The target is a muconolactone isomerase domain-containing protein from Bacteroidota.

Target sequence: MKRIIVDIVSNLDAIPNLQDLLPLEFAASLALKEKGVLENLFTKEDRMGAVLIFQDLELEQAKDAVSKLPLFDYFEKVEYFEVSKHF

Starting nanobody, numbered sequentially along the chain: QVKLEESGGGLVQAGRSLRLSCAASEHLSSFLFLGWFRQAPGKERESVAVILWDGSFTSYADSVKGRFTISRDNAKKTLYLQMNSLKPEDTAVYYCAALSEESGFKWSWGQGTQVTVSS

A model of the two together, with the target as the first chain:
Amino acid sequence: MKRIIVDIVSNLDAIPNLQDLLPLEFAASLALKEKGVLENLFTKEDRMGAVLIFQDLELEQAKDAVSKLPLFDYFEKVEYFEVSKHF
Amino acid sequence: QVKLEESGGGLVQAGRSLRLSCAASEHLSSFLFLGWFRQAPGKERESVAVILWDGSFTSYADSVKGRFTISRDNAKKTLYLQMNSLKPEDTAVYYCAALSEESGFKWSWGQGTQVTVSS
């Protein structure tokens, strides 16, 4: 089964008004989960970003979804990995 | 419908501390985020501190960072704001707030508690 892993690099502690944006980011991520296209959201323990795992969508759809996240303008780097899930 | 009730506000001299409490009608883990907001006279309501549903992530406004601490007690269904080194600029009505899918990812507010910091 295909997945898209998204590695987001961002310095969360350098984002102005993170306290306003972070709840919106989680809400947007939960909306994607409710649509069935976001399998997992991980926040990095060092607060330097997140990892998303998408399912049931194409790469360009994943890029579109990420571009609409509230924190998108603060992402320093976003990498996409198309992968096959075996278990 | 969530009910949030703040307490612990009052008049306090600058440099002193206050602890605000917020009693929730539901278990705190029912909310995606909990937070404290404040509104000074003639200003818009602003976020002060937020905490993720499991307590693992917090964020603070720059103006309070290092002075204020948000915390929660799940057993008591209570959210706290410890406010240290208070300044006259902290004078505002403080609101407890909750964010959930049930609320359409919009903040639900308590009725507020006044904090007045005198020089």

Every structure and outcome here is a computed view of the interface, not a laboratory measurement.

Step 1. Would a variant with L32D and S59L be preferred over the starting design for engaging the target?

Result: No, the starting design is predicted to bind far better, and it stays. Its Leu32, in CDR1, rests against target Phe26, Ala27 and Leu30. Its Ser59, in CDR2, touches target Leu18 and Gln19 and hydrogen-bonds to the Gln19 backbone. The variant has no reliable pose. Burying a charged aspartate on a greasy patch is probably costly, but leucine could also crowd position 59.

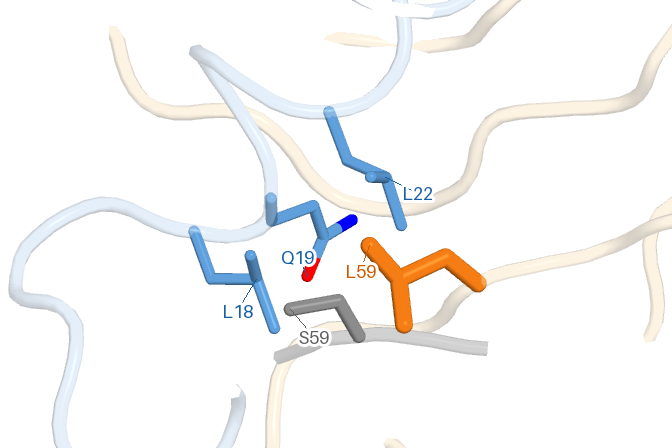
S59L beside target Leu18, Gln19 and Leu22, with the old side chain gray, the new one orange and target residues blue. Here and below, any dashes link polar atoms that lie close in one sampled model; the discussion ignores those that don't recur across predictions.

Step 2. If F33W and S59A were adopted, would they be worth keeping?

Result: Yes, predicted binding improves, and this becomes the running best. In CDR1, Trp33 covers target Leu22, Pro23 and Phe26, just as phenylalanine did. Ala59 stays against target Leu18 and Gln19 without the hydrogen bond, while binder Val50 loses touch with target Pro23. The contacts offer no clear reason for the gain.

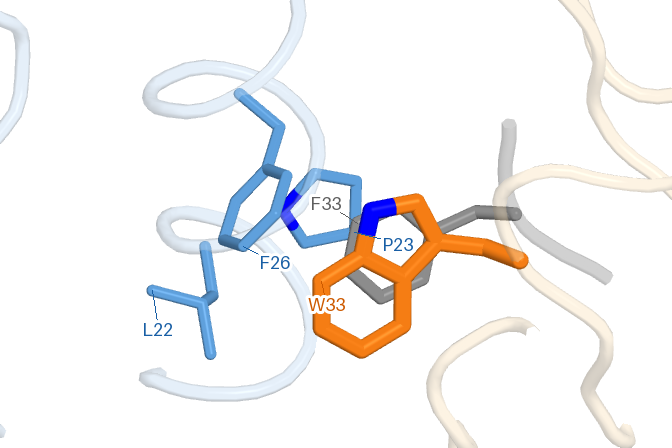
F33W with target Leu22, Pro23 and Phe26.

Step 3. How do T58S and L99F affect this binder compared with the running best?

Result: The variant is predicted to outperform it, and both mutations carry forward. In CDR2, Ser58 preserves the backbone hydrogen bond to target Arg47. In CDR3, Leu99 only grazed target Pro23, whereas Phe99 lies against both Pro23 and Ala27. The broad ring plausibly fills space over these compact, nonpolar helix residues.

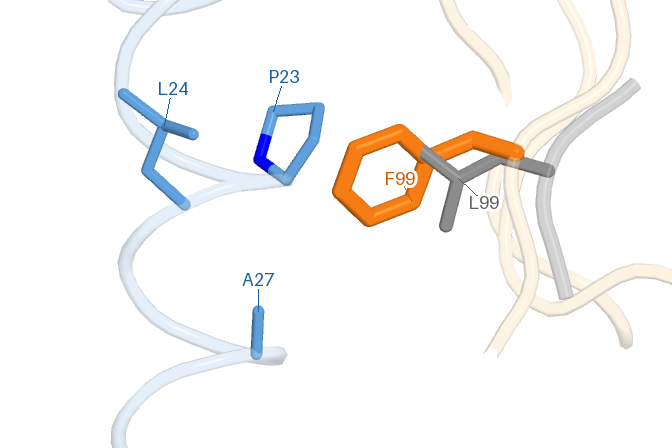
L99F with target Pro23, Leu24 and Ala27.

Step 4. How would L32I change the interaction with the target?

Result: It is expected to weaken it, so leucine stays. Both side chains reach target Phe26 and Leu30, so the contacts do not explain the loss. Isoleucine is similarly greasy but branches nearer the backbone, which may fit less comfortably in these surroundings.

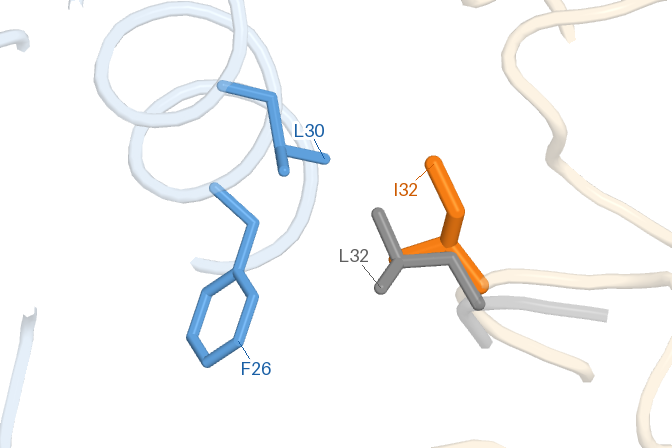
L32I with target Phe26 and Leu30.

Step 5. Would a variant with F57L and F105H be preferred over the running best?

Result: No, the running best is predicted to bind far better. Its Phe57, in CDR2, meets target Leu12, Leu22 and Arg47, and its Phe105, in CDR3, covers target Ala27 and Leu30. The variant cannot be placed with confidence. One ring is gone and the other has become more polar, and this step alone cannot say which matters.

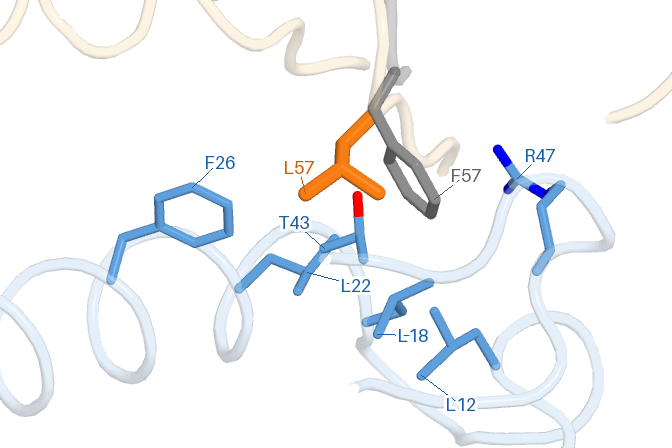
F57L among target Leu12, Leu18, Leu22, Phe26, Thr43 and Arg47.

Step 6. If S58T were adopted, would it be worth keeping?

Result: Not especially; predicted binding barely changes, and serine stays. Either residue makes the backbone hydrogen bond to target Arg47, so threonine's extra methyl group seems unimportant. Since this undoes half of step 3, that gain points to L99F.

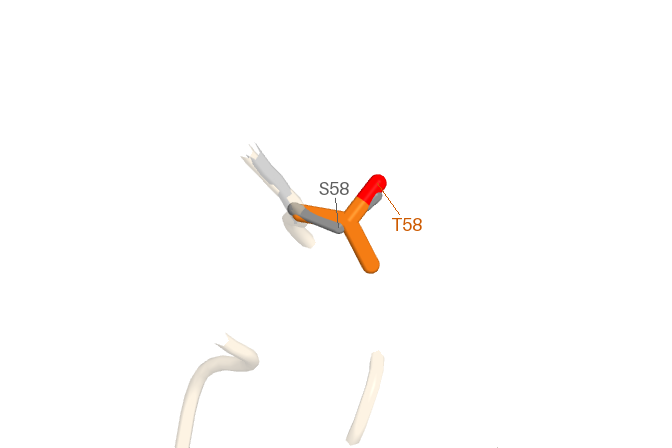
S58T, with no target residue near enough to be drawn.

Step 7. How do L32R and F99V affect this binder compared with the running best?

Result: The variant is predicted to fall far short and is dropped. No dependable pose replaces the one with binder Leu32 on target Phe26 and Leu30, and binder Phe99 on target Pro23 and Ala27. Arginine brings charge to a nonpolar patch, and valine is probably too short to stand in for the ring. Either could be responsible.

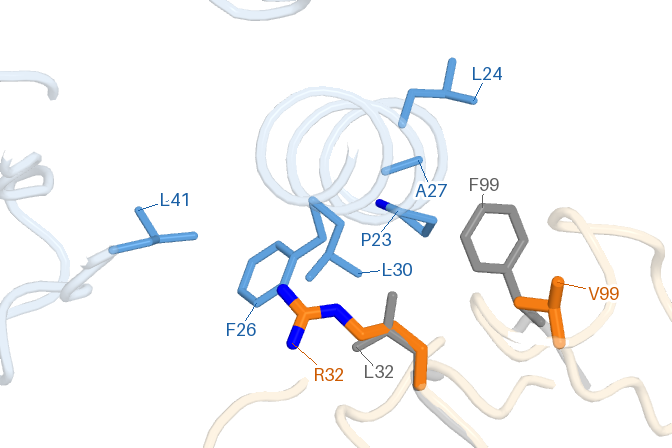
F99V and L32R with target Pro23, Leu24, Phe26, Ala27, Leu30 and Leu41.

Step 8. How would V50P change the interaction with the target?

Result: It is expected to weaken it, so valine stays. Val50, in CDR2, touches target Gln19. Proline adds target Pro23, and binder Phe57 picks up target Phe26, but the binder's framework Ser47 loses its hydrogen bonds to target Gln19 and Asp20. Proline's constrained backbone may disturb this polar anchor by more than the added packing repays.

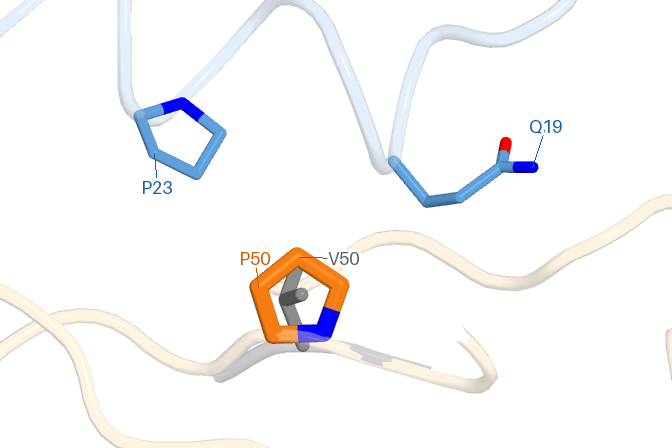
V50P with target Gln19 and Pro23.

Step 9. Would the W33F variant be preferred over the running best?

Result: No; neither is predicted to bind better, and tryptophan stays. Both rings cover target Leu22, Pro23 and Phe26, so the smaller aromatic seems sufficient. This hints that S59A drove the gain in step 2, although the binder has changed since then.

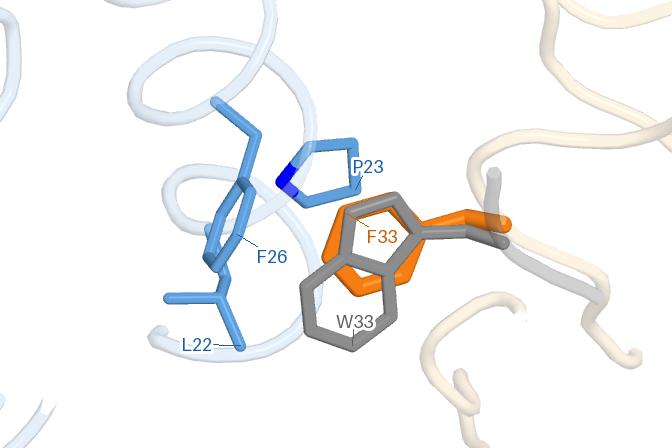
W33F with target Leu22, Pro23 and Phe26.

Step 10. If F57L were adopted alone, would it be worth keeping?

Result: Yes, predicted binding improves, making this the running best. Binder Leu57 gives up the ring's contacts with target Leu12 and Arg47, keeps Leu22 and gains Phe26. A smaller, more flexible hydrophobic side chain may settle better against that face of the helix. F105H now looks the likelier cause of the loss in step 5.

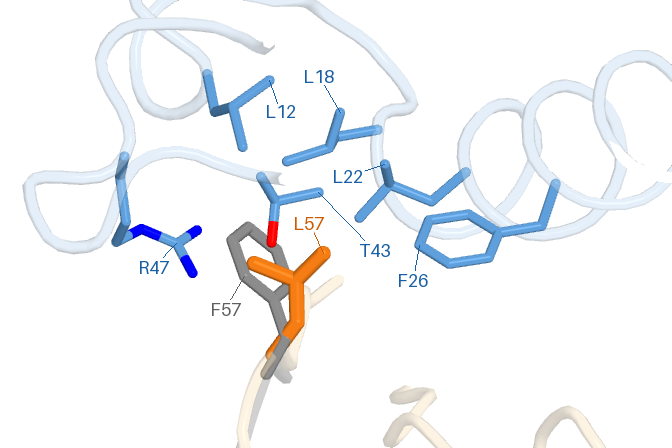
F57L among target Leu12, Leu18, Leu22, Phe26, Thr43 and Arg47.

Step 11. With Leu57 next door, how does S58T compare with the running best?

Result: It is predicted to be about level, and serine again stays. The hydrogen bond to target Arg47 persists, as one would expect of a backbone contact that either residue can make.

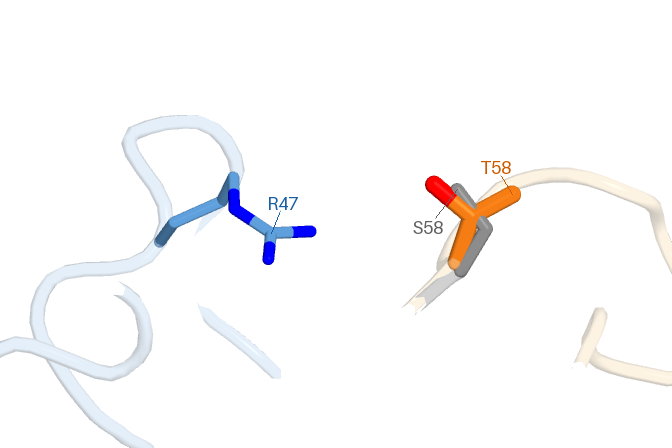
S58T beside target Arg47.

Step 12. How would L32I change the interaction now that the binder carries Leu57?

Result: It is expected to weaken it greatly, and leucine is retained. The binder shifts on the target, and residue 32 leaves target Phe26 and Leu30 for Lys68. With so large a move, the new contact says little about how isoleucine fits the original patch.

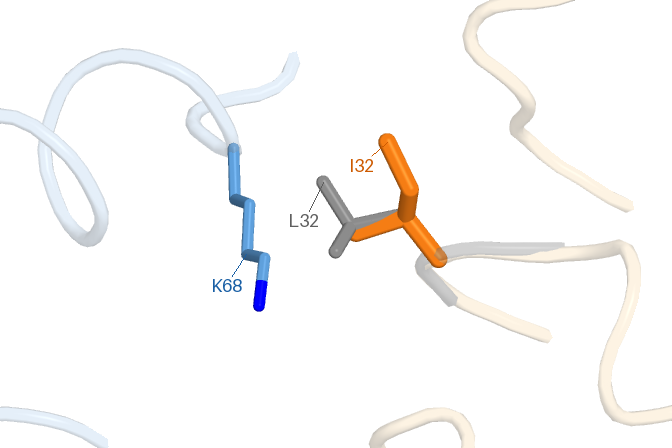
L32I with target Lys68.

Step 13. Would a variant with L32I and L52F be preferred over the running best?

Result: No, the running best is predicted to bind far better. Its Leu32 and its CDR2 residue Leu52 both lean on target Phe26, while the variant finds no convincing pose. A ring at 52 might crowd that spot, but L32I alone was already very costly, so the effect of L52F remains unknown.

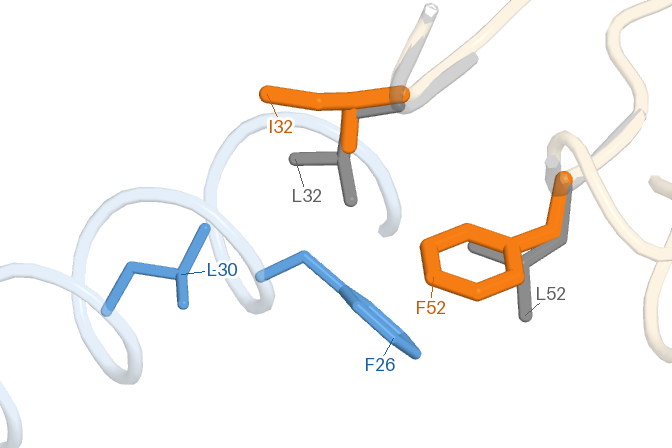
L32I and L52F with target Phe26 and Leu30.

Step 14. If L57A were adopted, would it be worth keeping?

Result: No, predicted binding declines sharply, and leucine stays. The pose moves: binder residue 57 trades target Leu22 and Phe26 for Glu34, and binder Leu32 loses target Leu30. Smaller is evidently not always better here. Alanine probably lacks the reach to hold this part of CDR2 against the helix.

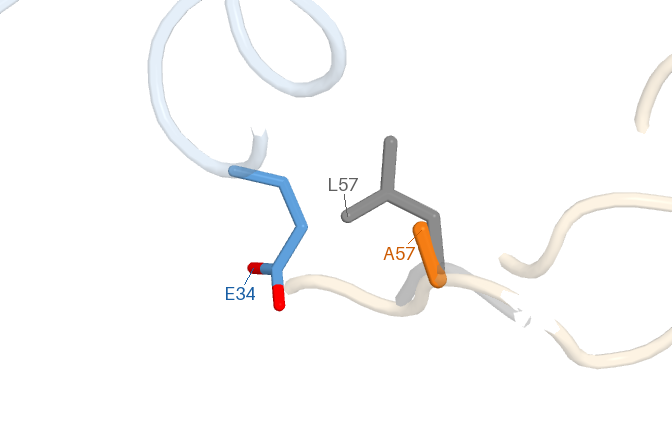
L57A with target Glu34.

Step 15. How do L32I and W33F together affect this binder compared with the running best?

Result: The variant is predicted to roughly match it and is not adopted. Binder Ile32 keeps target Phe26 and Leu30, and binder Phe33 keeps target Leu22, Pro23 and Phe26. Isoleucine fared poorly whenever its neighbor was tryptophan, so the smaller ring may leave room for its branched shape, though the contacts do not show this.

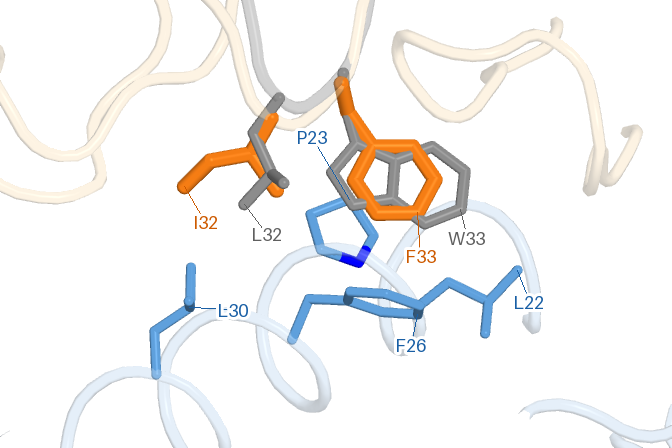
W33F and L32I with target Leu22, Pro23, Phe26 and Leu30.

Step 16. How would W33F and E101Q change the interaction with the target?

Result: They are expected to leave it much the same, so neither is kept. Binder Phe33 holds tryptophan's contacts, and binder Val50 regains target Pro23. In CDR3, Glu101 sits near the like-charged target Glu34, which neutral Gln101 only brushes. Removing that charge brings no evident benefit, suggesting the repulsion is mild.

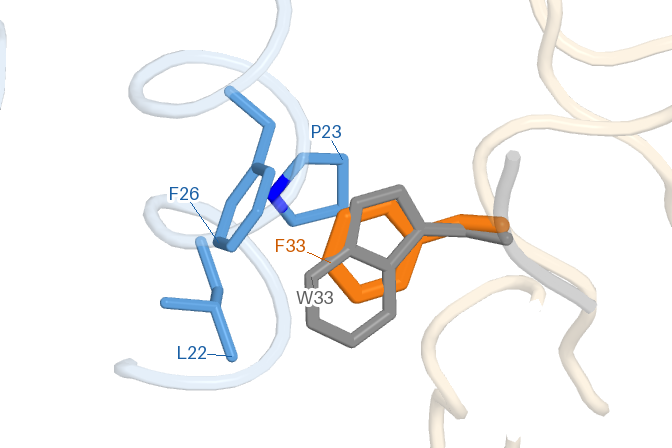
W33F with target Leu22, Pro23 and Phe26.

The best design overall comes from step 10 and carries F33W, F57L, T58S, S59A and L99F. It has a confidently modelled interface and is predicted to bind far better than the start.

Final sequence: QVKLEESGGGLVQAGRSLRLSCAASEHLSSFLWLGWFRQAPGKERESVAVILWDGSLSAYADSVKGRFTISRDNAKKTLYLQMNSLKPEDTAVYYCAAFSEESGFKWSWGQGTQVTVSS

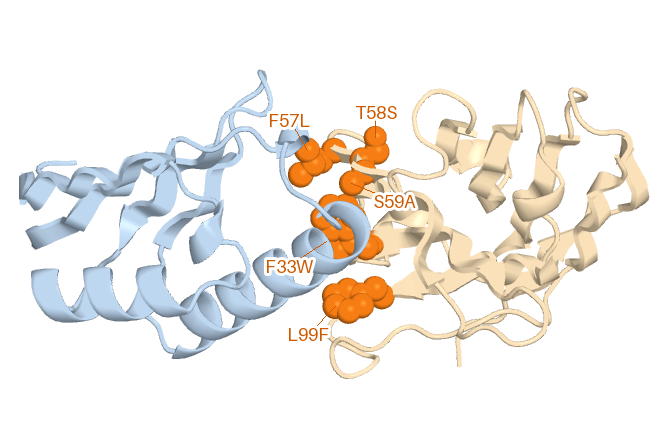
The final complex, with the target pale blue, the binder pale orange and side chains that differ from the start as orange spheres.

The predictions favor a binder that covers the target's helical stripe of Leu22, Pro23, Phe26, Ala27 and Leu30 with well-fitted hydrophobic side chains. On the binder, that means leucine at 32, either tryptophan or phenylalanine at 33, leucine over phenylalanine or alanine at 57, and phenylalanine at 99. Binder Leu52, Phe105 and Trp107 complete the cover, though none was varied alone.

Around that core, the predictions favor keeping binder Val50 and Ala59 against target Gln19, along with two hydrogen bonds: binder Ser47 to target Asp20, and the backbone bond between binder position 58, serine or threonine, and target Arg47. They argue against proline at 50, alanine at 57 and isoleucine at 32 beside Trp33. Charge at 32 and histidine at 105 also look risky, although both appeared only alongside other mutations.